Designing a minibinder for a Paenibacillus larvae sigma factor

How can a small protein cover a greasy patch while satisfying the charges around it? On this target, a sigma-70 family RNA polymerase sigma factor from Paenibacillus larvae, the site combines nonpolar helical surface with several acidic side chains, an arginine and the N-terminal end of the chain. Burying nonpolar surface is generally favorable, but burying a charge without a partner is costly.

The target sequence, which may be one domain of the protein: MSIGYNPHLGYEDQIIPAYEKMVHSVARKYRSCIGAGLDYDDLVSVGMIGLIQAFRNYDPDRLNRKVSSFSTYAFNMIKWSIQRFFGG

The starting design, a 91-residue minibinder: MEELERMAERADDAESLYTTLLALGRSISILAADKKASDEQRKELKNLREKVKAVQRALRKDVSVEGAKKAKKKIKEHIEEFKRLFEEILN

Computed backbone of the complex, before any changes:
């Protein structure tokens, strides 16, 4: 087991918990899409994967000019992760 | 079944643990819907599903090395219980 590090953000285990509420806020918007065999905890888990990927890939020196903050980048990555999970 | 065991063994960070938990949860739900499963076996699978959700929640609260290790241990335990039920229902 290892802890990720991003030079722009710090250590994964310090940063990820700070954004858990954002994951919940996005996941709540897709609660009505839950079908048989899934539940809200699954949506949150999918969103957490998106957040972790955002943490690991965030590089403001390489992102396009539209996305400069980690909050904006993470929000979009979480949303995309959940949308892809539903095949969207 | 072999894929779940491989995923759990290879899981070494929070991302891979969440991916494994999602796969396990889906596998439990699919087996619980199988017509070969008895009412008692479906109840056991429902209880196992709740245990998997508990691991998902615990991992969100503690993504440290120690939290990830604890989650991995629980995931392996729950995969063994799932394997037993899988073999009982489909054998």
């Amino acid at each position: 087991m290892s802890i990720g590090y991003n030079p722009h953000l710090g250590y994964e285990d310090q940063i990820i918990p700070a954004y858990e509420k954002m994951v919940h806020s996005v996941a709540r918007k897709y609660r009505s899409c839950i079908g048989a065999g899934l539940d809200y905890d699954d949506l949150v888990s999918v969103g957490m994967i998106g957040l972790i990927q955002a943490f690991r890939n965030y590089d403001p020196d390489r992102l396009n000019r539209k996305v400069s903050s980690f909050s904006t980048y993470a929000f979009n990555m979480i949303k995309w992760s959940i949308q892809r999970f539903f095949g969207g | 079944m072999e894929e779940l065991e491989r995923m759990a063994e290879r899981a070494d960070d929070a991302e891979s643990l969440y991916t494994t938990l999602l796969a396990l949860g889906r596998s439990i739900s699919i087996l619980a819907a199988d017509k070969k499963a008895s009412d008692e076996q479906r109840k056991e699978l429902k209880n196992l599903r709740e245990k998997v959700k508990a691991v998902q929640r615990a991992l969100r609260k503690d993504v440290s090395v120690e939290g990830a290790k604890k989650a991995k241990k629980k995931i392996k335990e729950h995969i063994e219980e799932f394997k037993r039920l899988f073999e009982e229902i489909l054998n």

Structures and outcomes alike come from a model's predictions, not from measurements. Each candidate is made from the parent, meaning the best design so far, and compared with it. All changes are to the binder.

Candidate 1. Is V65I expected to keep, gain or lose binding to the target? Prediction: it is likely to gain binding. Position 65, in binder helix 4, rests against target M1 and I3 with either valine or isoleucine. The change adds one carbon to a nonpolar contact, but the partners are the same, so the contacts alone do not explain the gain. This candidate becomes the parent.

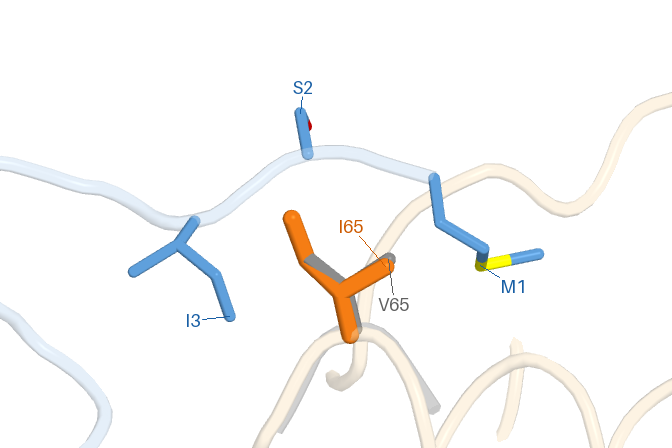
V65I beside target M1, S2 and I3, with the old side chain in gray, the new one in orange and the target's residues in blue. The close-ups each come from a single predicted structure, whose polar contacts are dashed; some don't hold up in repeat predictions, and the text doesn't count them.

Candidate 2. How does L17R+R60F+I65R fare against the parent? Prediction: it fares far worse. In binder helix 3, R60 lies against target V44 and M48 and forms salt bridges with target E20 and D41. Phenylalanine keeps the nonpolar contacts and reaches target H24, but cannot pair with the acids. Binder R65 loses target I3, while position 17 only grazes target M1 before and after. The salt bridge from binder D13 to target R56 also disappears. The lost charge pairs are a plausible cause, though no single change can be blamed.

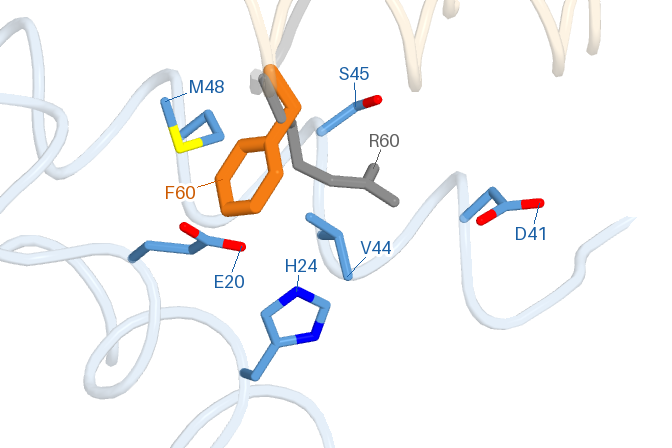
R60F with target E20, H24, D41, V44, S45 and M48.

Candidate 3. Does Y18F+T19I+K53N cost anything in binding? Prediction: no, it gains binding. In binder helix 2, F18 covers target S45, M48, I49 and I52 as tyrosine did, without a hydroxyl to accommodate on a mostly nonpolar surface. Binder I19 settles against target I49, which threonine hardly reached. In helix 3, N53 replaces lysine's salt bridge to target D39 with a hydrogen bond. Binder R49 now pairs with D39 and bonds to the backbone of target G37, although binder E50 also comes near the like-charged D39. Any of the changes could contribute, and all are carried into the new parent.

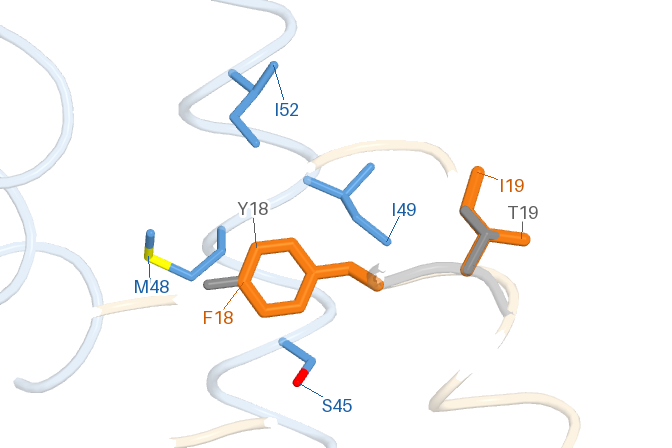
Y18F and T19I with target S45, M48, I49 and I52.

Candidate 4. Is R60K likely to gain or lose affinity? Prediction: it is likely to lose a great deal. Lysine keeps the positive charge, the contacts with target V44 and M48 and the salt bridge to target E20, and it adds a contact with target H24. It loses the salt bridge to target D41. Since this change is made alone, it suggests that charge is not enough: arginine's longer reach and broad guanidinium group probably let it serve both acids at once.

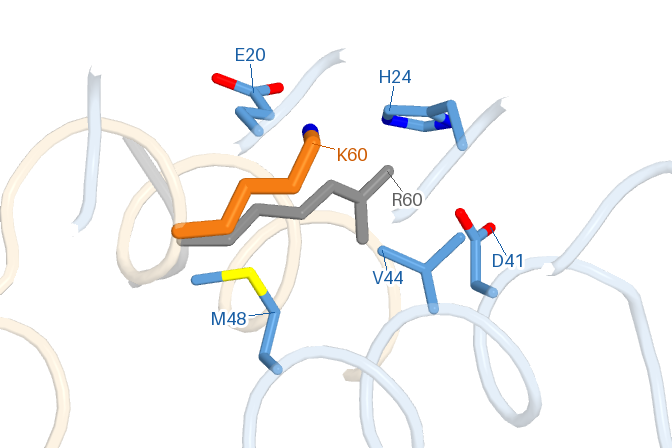
R60K with target E20, H24, D41, V44 and M48.

Candidate 5. Where does F18S belong: stronger binder, weaker binder or no change? Prediction: a much weaker binder. The ring of binder F18 spans target S45, M48, I49 and I52, whereas serine reaches only I49. The hydrogen bond from binder Q56 to target S45 is lost too. A small polar side chain presumably leaves the middle of the nonpolar patch uncovered.

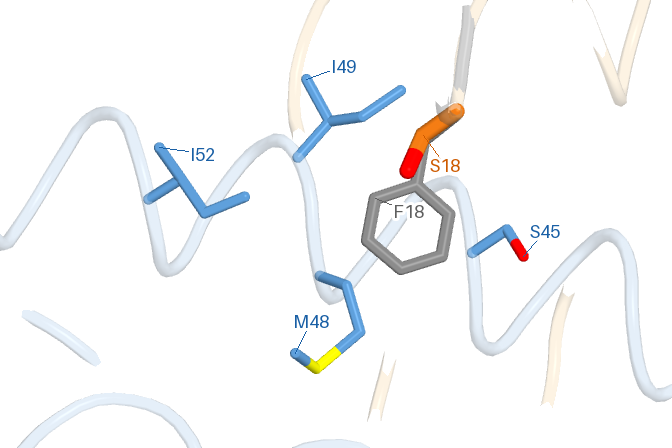
F18S with target S45, M48, I49 and I52.

Candidate 6. Is there any binding penalty from F18A? Prediction: yes, a large one. Alanine also touches only target I49. Binder L22 and Q56 lose their contacts with target S45, and new hydrogen bonds from binder R60 to S45 and the target D41 backbone do not compensate. Because alanine is nonpolar and still does badly, the likely problem in both small replacements is missing bulk.

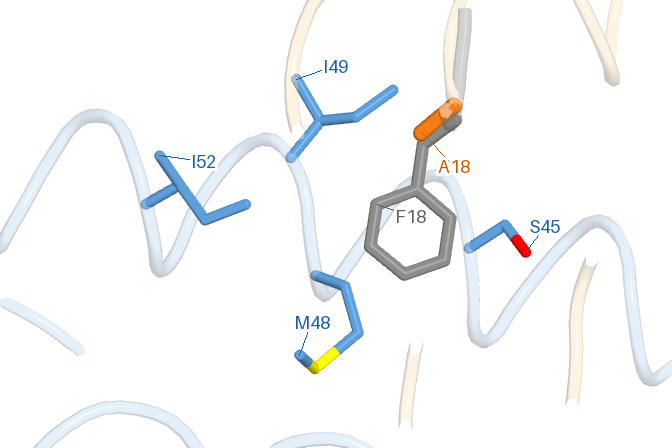
F18A with target S45, M48, I49 and I52.

Candidate 7. Should we expect S29N+Q56N+R60S to keep, gain or lose binding? Prediction: it is likely to lose binding heavily. In binder helix 2, N29 preserves serine's hydrogen bond to the target G37 backbone. In helix 3, the shorter N56 still bonds to target S45, but exchanges target D42 for the backbone of target D41. Binder S60 retains only target M48, giving up the salt bridges to E20 and D41. Given candidate 4, losing the arginine may be enough to explain the result, though the other changes could add to it.

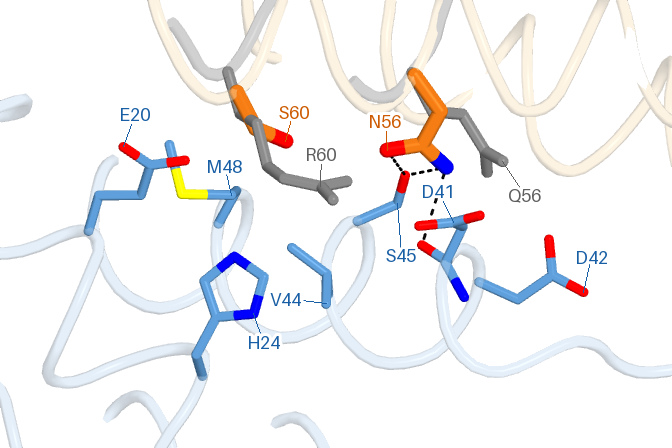
R60S and Q56N with target E20, H24, D41, D42, V44, S45 and M48.

Candidate 8. How does E15I+R60E+I65V compare with the parent? Prediction: it fares far worse. Binder E60 hydrogen-bonds to target H24, but places a negative charge near target E20 where arginine supplied a positive one. In helix 2, I15 keeps contact with target I52 while giving up glutamate's hydrogen bond to target Q53 and salt bridge to target R56. Binder V65 loses target I3. The charge reversal is the leading suspect, although it is not tested alone.

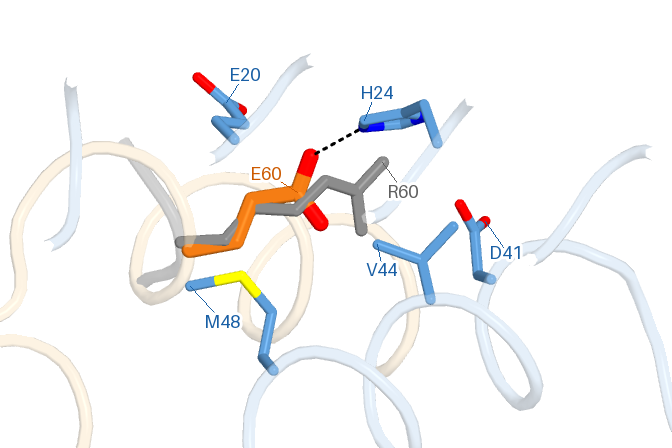
R60E with target E20, H24, D41, V44 and M48.

Candidate 9. Does I30K+L31M+I65V carry a cost in binding? Prediction: no cost; binding holds about level. Positions 30 and 31, in binder helix 2, make no lasting contact with the target before or after. Valine at 65 touches target M1, S2 and I3, just as the parent's isoleucine does. The advantage of isoleucine in candidate 1 may therefore depend on context, or be offset by the other changes here. The parent is retained.

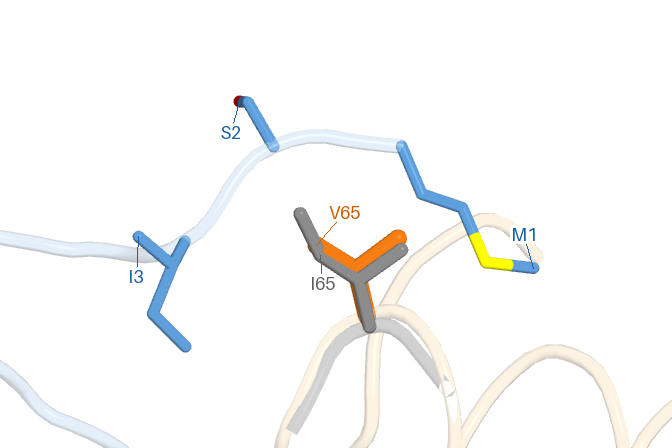
I65V with target M1, S2 and I3.

Candidate 10. Would E15R+R57H+S64H gain or lose affinity? Prediction: it is likely to lose much affinity. Binder R15 keeps the hydrogen bond to target Q53, but now lies against target R56, a like charge. In helix 3, H57 loses arginine's salt bridge to target D41 and makes no steady contact in its place. The loop residue H64 touches target D13, as serine did. Binder R49 also lets go of target G37 and D39. Poorer charge matching is a reasonable explanation, but the changes cannot be separated.

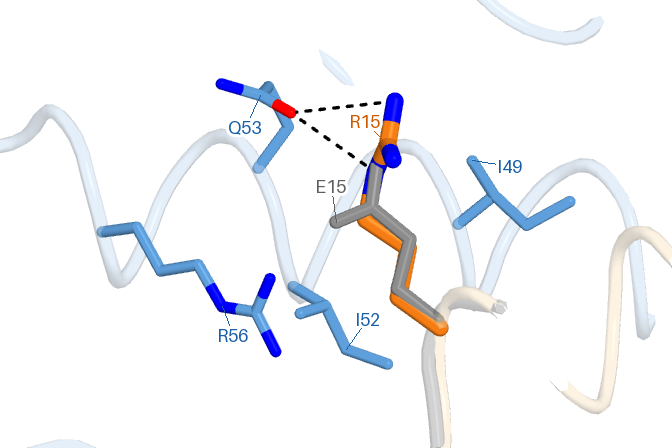
E15R with target I49, I52, Q53 and R56.

Candidate 11. Is F18W a stronger binder, a weaker binder or no change? Prediction: a weaker binder, though the loss is less severe than with serine or alanine. Tryptophan covers the same target residues as phenylalanine: S45, M48, I49 and I52. Binder V63 gains contact with target P17, but binder I19 loses target I49. The larger ring may crowd its neighbor, which suggests that the patch suits a particular size of side chain.

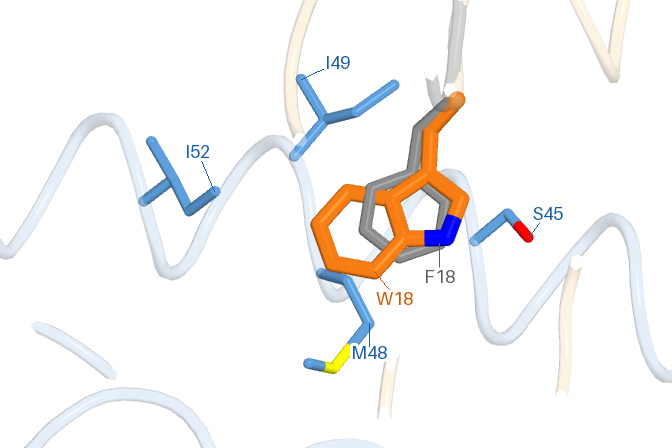
F18W with target S45, M48, I49 and I52.

Candidate 12. Does A68L bring a binding penalty? Prediction: none; it brings a gain. Position 68, in binder helix 4, touches target M1 either way, and leucine probably offers the methionine more nonpolar surface. Elsewhere, binder D12 regains a backbone-to-backbone hydrogen bond with target S2, and binder V63 meets target P17. The larger side chain may help seat the target's N-terminus. This candidate becomes the parent.

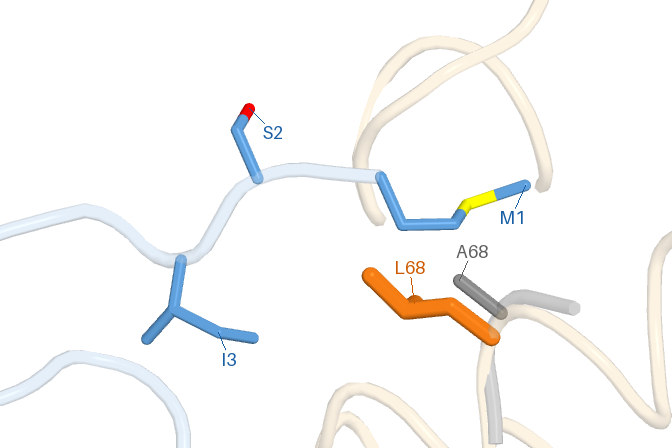
A68L with target M1, S2 and I3.

Candidate 13. Is E15L expected to keep, gain or lose binding? Prediction: it is likely to keep it. Leucine gives up glutamate's bonds to target Q53 and R56, stays against target I52 and adds target I49. Position 15 sits where nonpolar surface meets polar side chains, so extra packing may balance the lost polar contacts. The parent keeps E15.

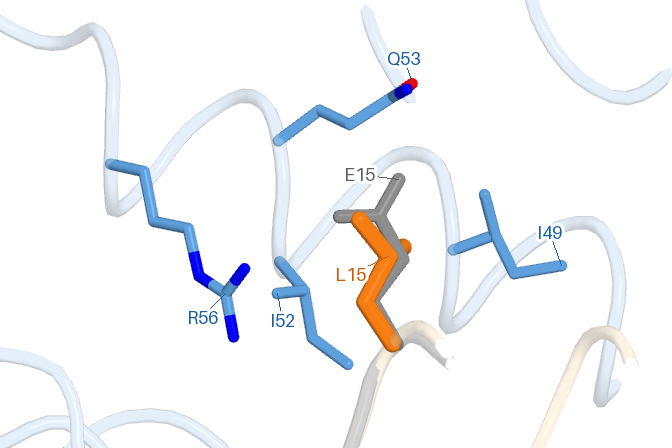
E15L with target I49, I52, Q53 and R56.

Candidate 14. How does I19L fare beside the parent? Prediction: it fares about equally. Both isomers lie against target I49, so this contact seems indifferent to where the side chain branches. Binder E50 is no longer close to the like-charged target D39, with no evident benefit. The parent keeps I19.

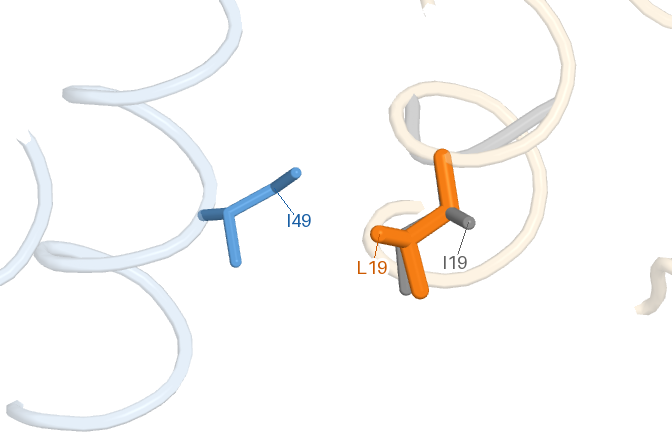
I19L with target I49.

Candidate 15. Does E15Y cost us any binding? Prediction: no cost; binding holds. Tyrosine rests on target I49, I52 and Q53, without glutamate's hydrogen bond to Q53 or salt bridge to target R56. As with leucine, added surface contact appears to stand in for the polar bonds. The change is not carried forward.

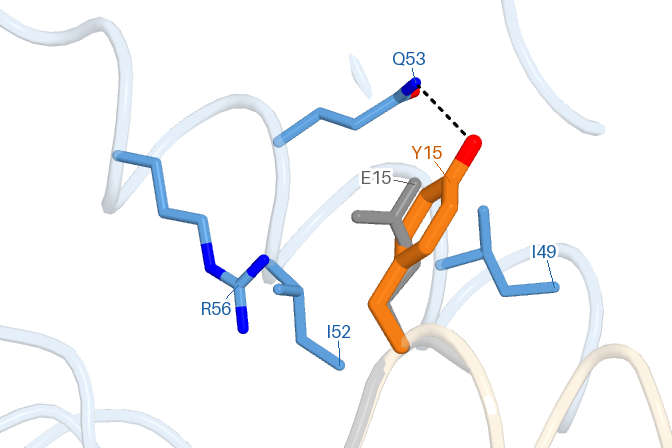
E15Y with target I49, I52, Q53 and R56.

Candidate 16. Is I65H likely to gain or lose affinity? Prediction: likely neither; affinity probably holds. Histidine keeps the contacts with target M1 and I3, drops the one with target S2 and adds a hydrogen bond to the M1 backbone. A chain end offers exposed backbone as well as nonpolar side chains, which may be why a polar ring is tolerated. The parent keeps I65.

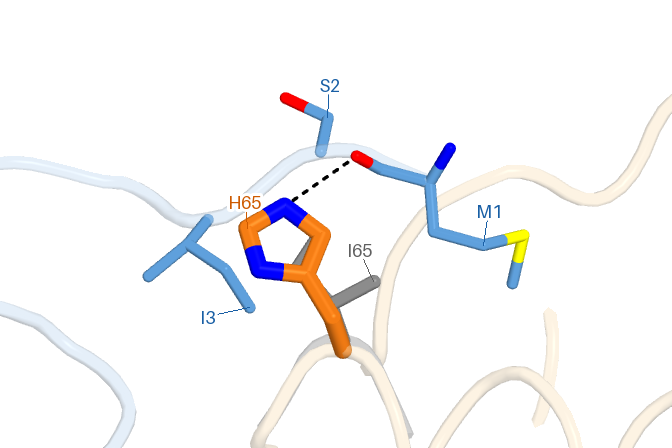
I65H with target M1, S2 and I3.

Candidate 17. Which bin suits K69I: stronger binder, weaker binder or no change? Prediction: no change. In binder helix 4, lysine and isoleucine both merely brush target M1. A more hydrophobic side chain presumably gains little where it buries so little of the target. The parent keeps K69.

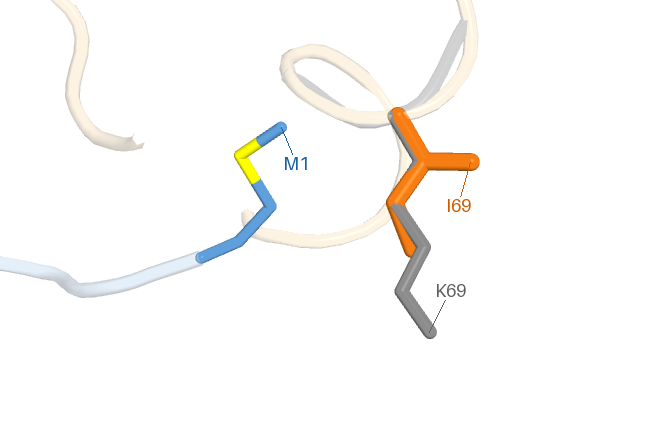
K69I with target M1.

Candidate 18. Is there a binding penalty from D12E? Prediction: none, and no bonus either. This binder loop residue holds target S2 through a backbone-to-backbone hydrogen bond, which survives the change. The longer glutamate adds a hydrogen bond to the target M1 backbone, perhaps worth little where water can do the same job. The parent keeps D12.

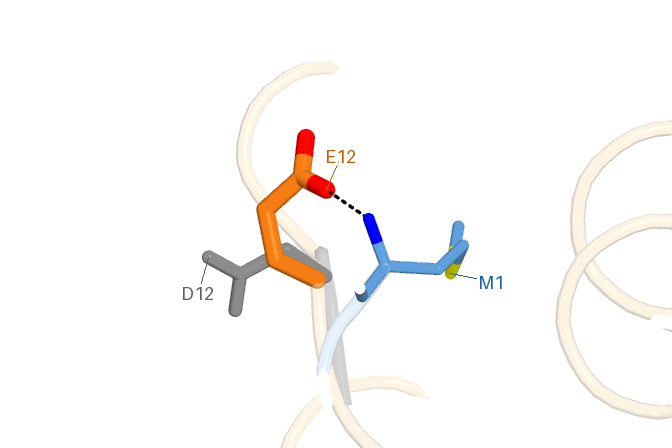
D12E with target M1.

Candidate 19. Is I65W expected to keep, gain or lose binding? Prediction: it is likely to keep it. Tryptophan touches only target M1, whereas isoleucine also reaches target S2 and I3. The contacts do not show why this loss is harmless, although the broad ring against methionine may compensate. The parent keeps I65.

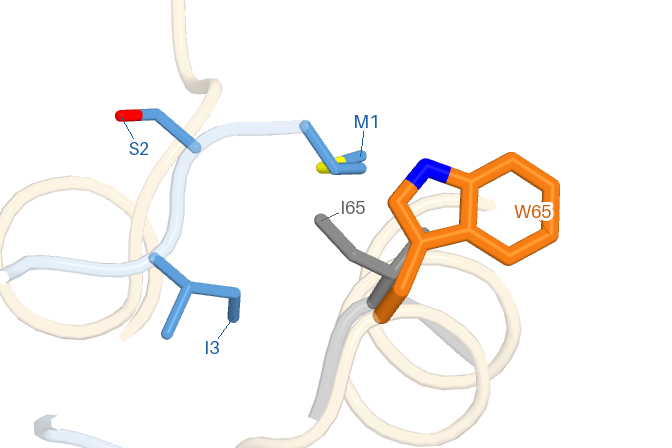
I65W with target M1, S2 and I3.

The best design overall is candidate 12, which carries Y18F+T19I+K53N+V65I+A68L. It is predicted to bind far better than the starting design, and its interface is modelled with confidence.

Its sequence: MEELERMAERADDAESLFITLLALGRSISILAADKKASDEQRKELKNLREKVNAVQRALRKDVSIEGLKKAKKKIKEHIEEFKRLFEEILN

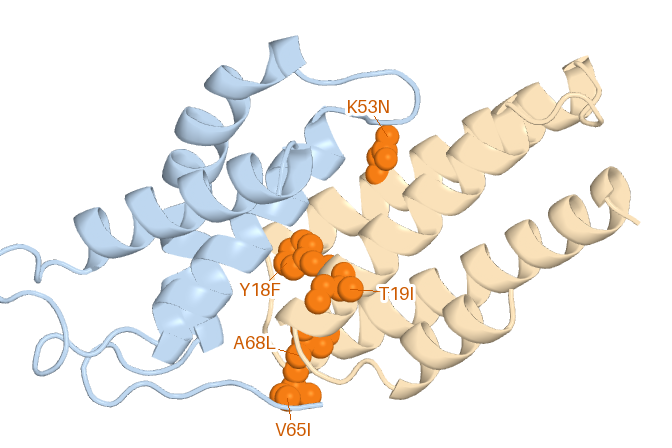
The whole final complex, with the target in pale blue, the binder in pale orange and the side chains that differ from the start as orange spheres.

What does this target want from a binder? The predictions favor a well-filled nonpolar patch with matched charges beside it, and binder positions 18 and 60 matter most clearly. At 18 they favor phenylalanine over target M48, I49 and I52, supported by isoleucine or leucine at 19. At 60 they favor arginine, spanning target E20 and D41. The best design meets the target's acidic D39, D41 and D42 with binder R49, N53, Q56 and R57, though none of these is tested alone.

At the target's N-terminus, the predictions favor leucine over alanine at binder position 68. Position 65 accepts isoleucine, histidine or tryptophan, and position 15 accepts glutamate, leucine or tyrosine, while the changes tried at 12 and 69 make no difference. The predictions argue against shrinking or enlarging F18 and against replacing R60, even with lysine. Less certainly, since the evidence comes from combined changes, they also argue against placing like charges next to target E20 or R56.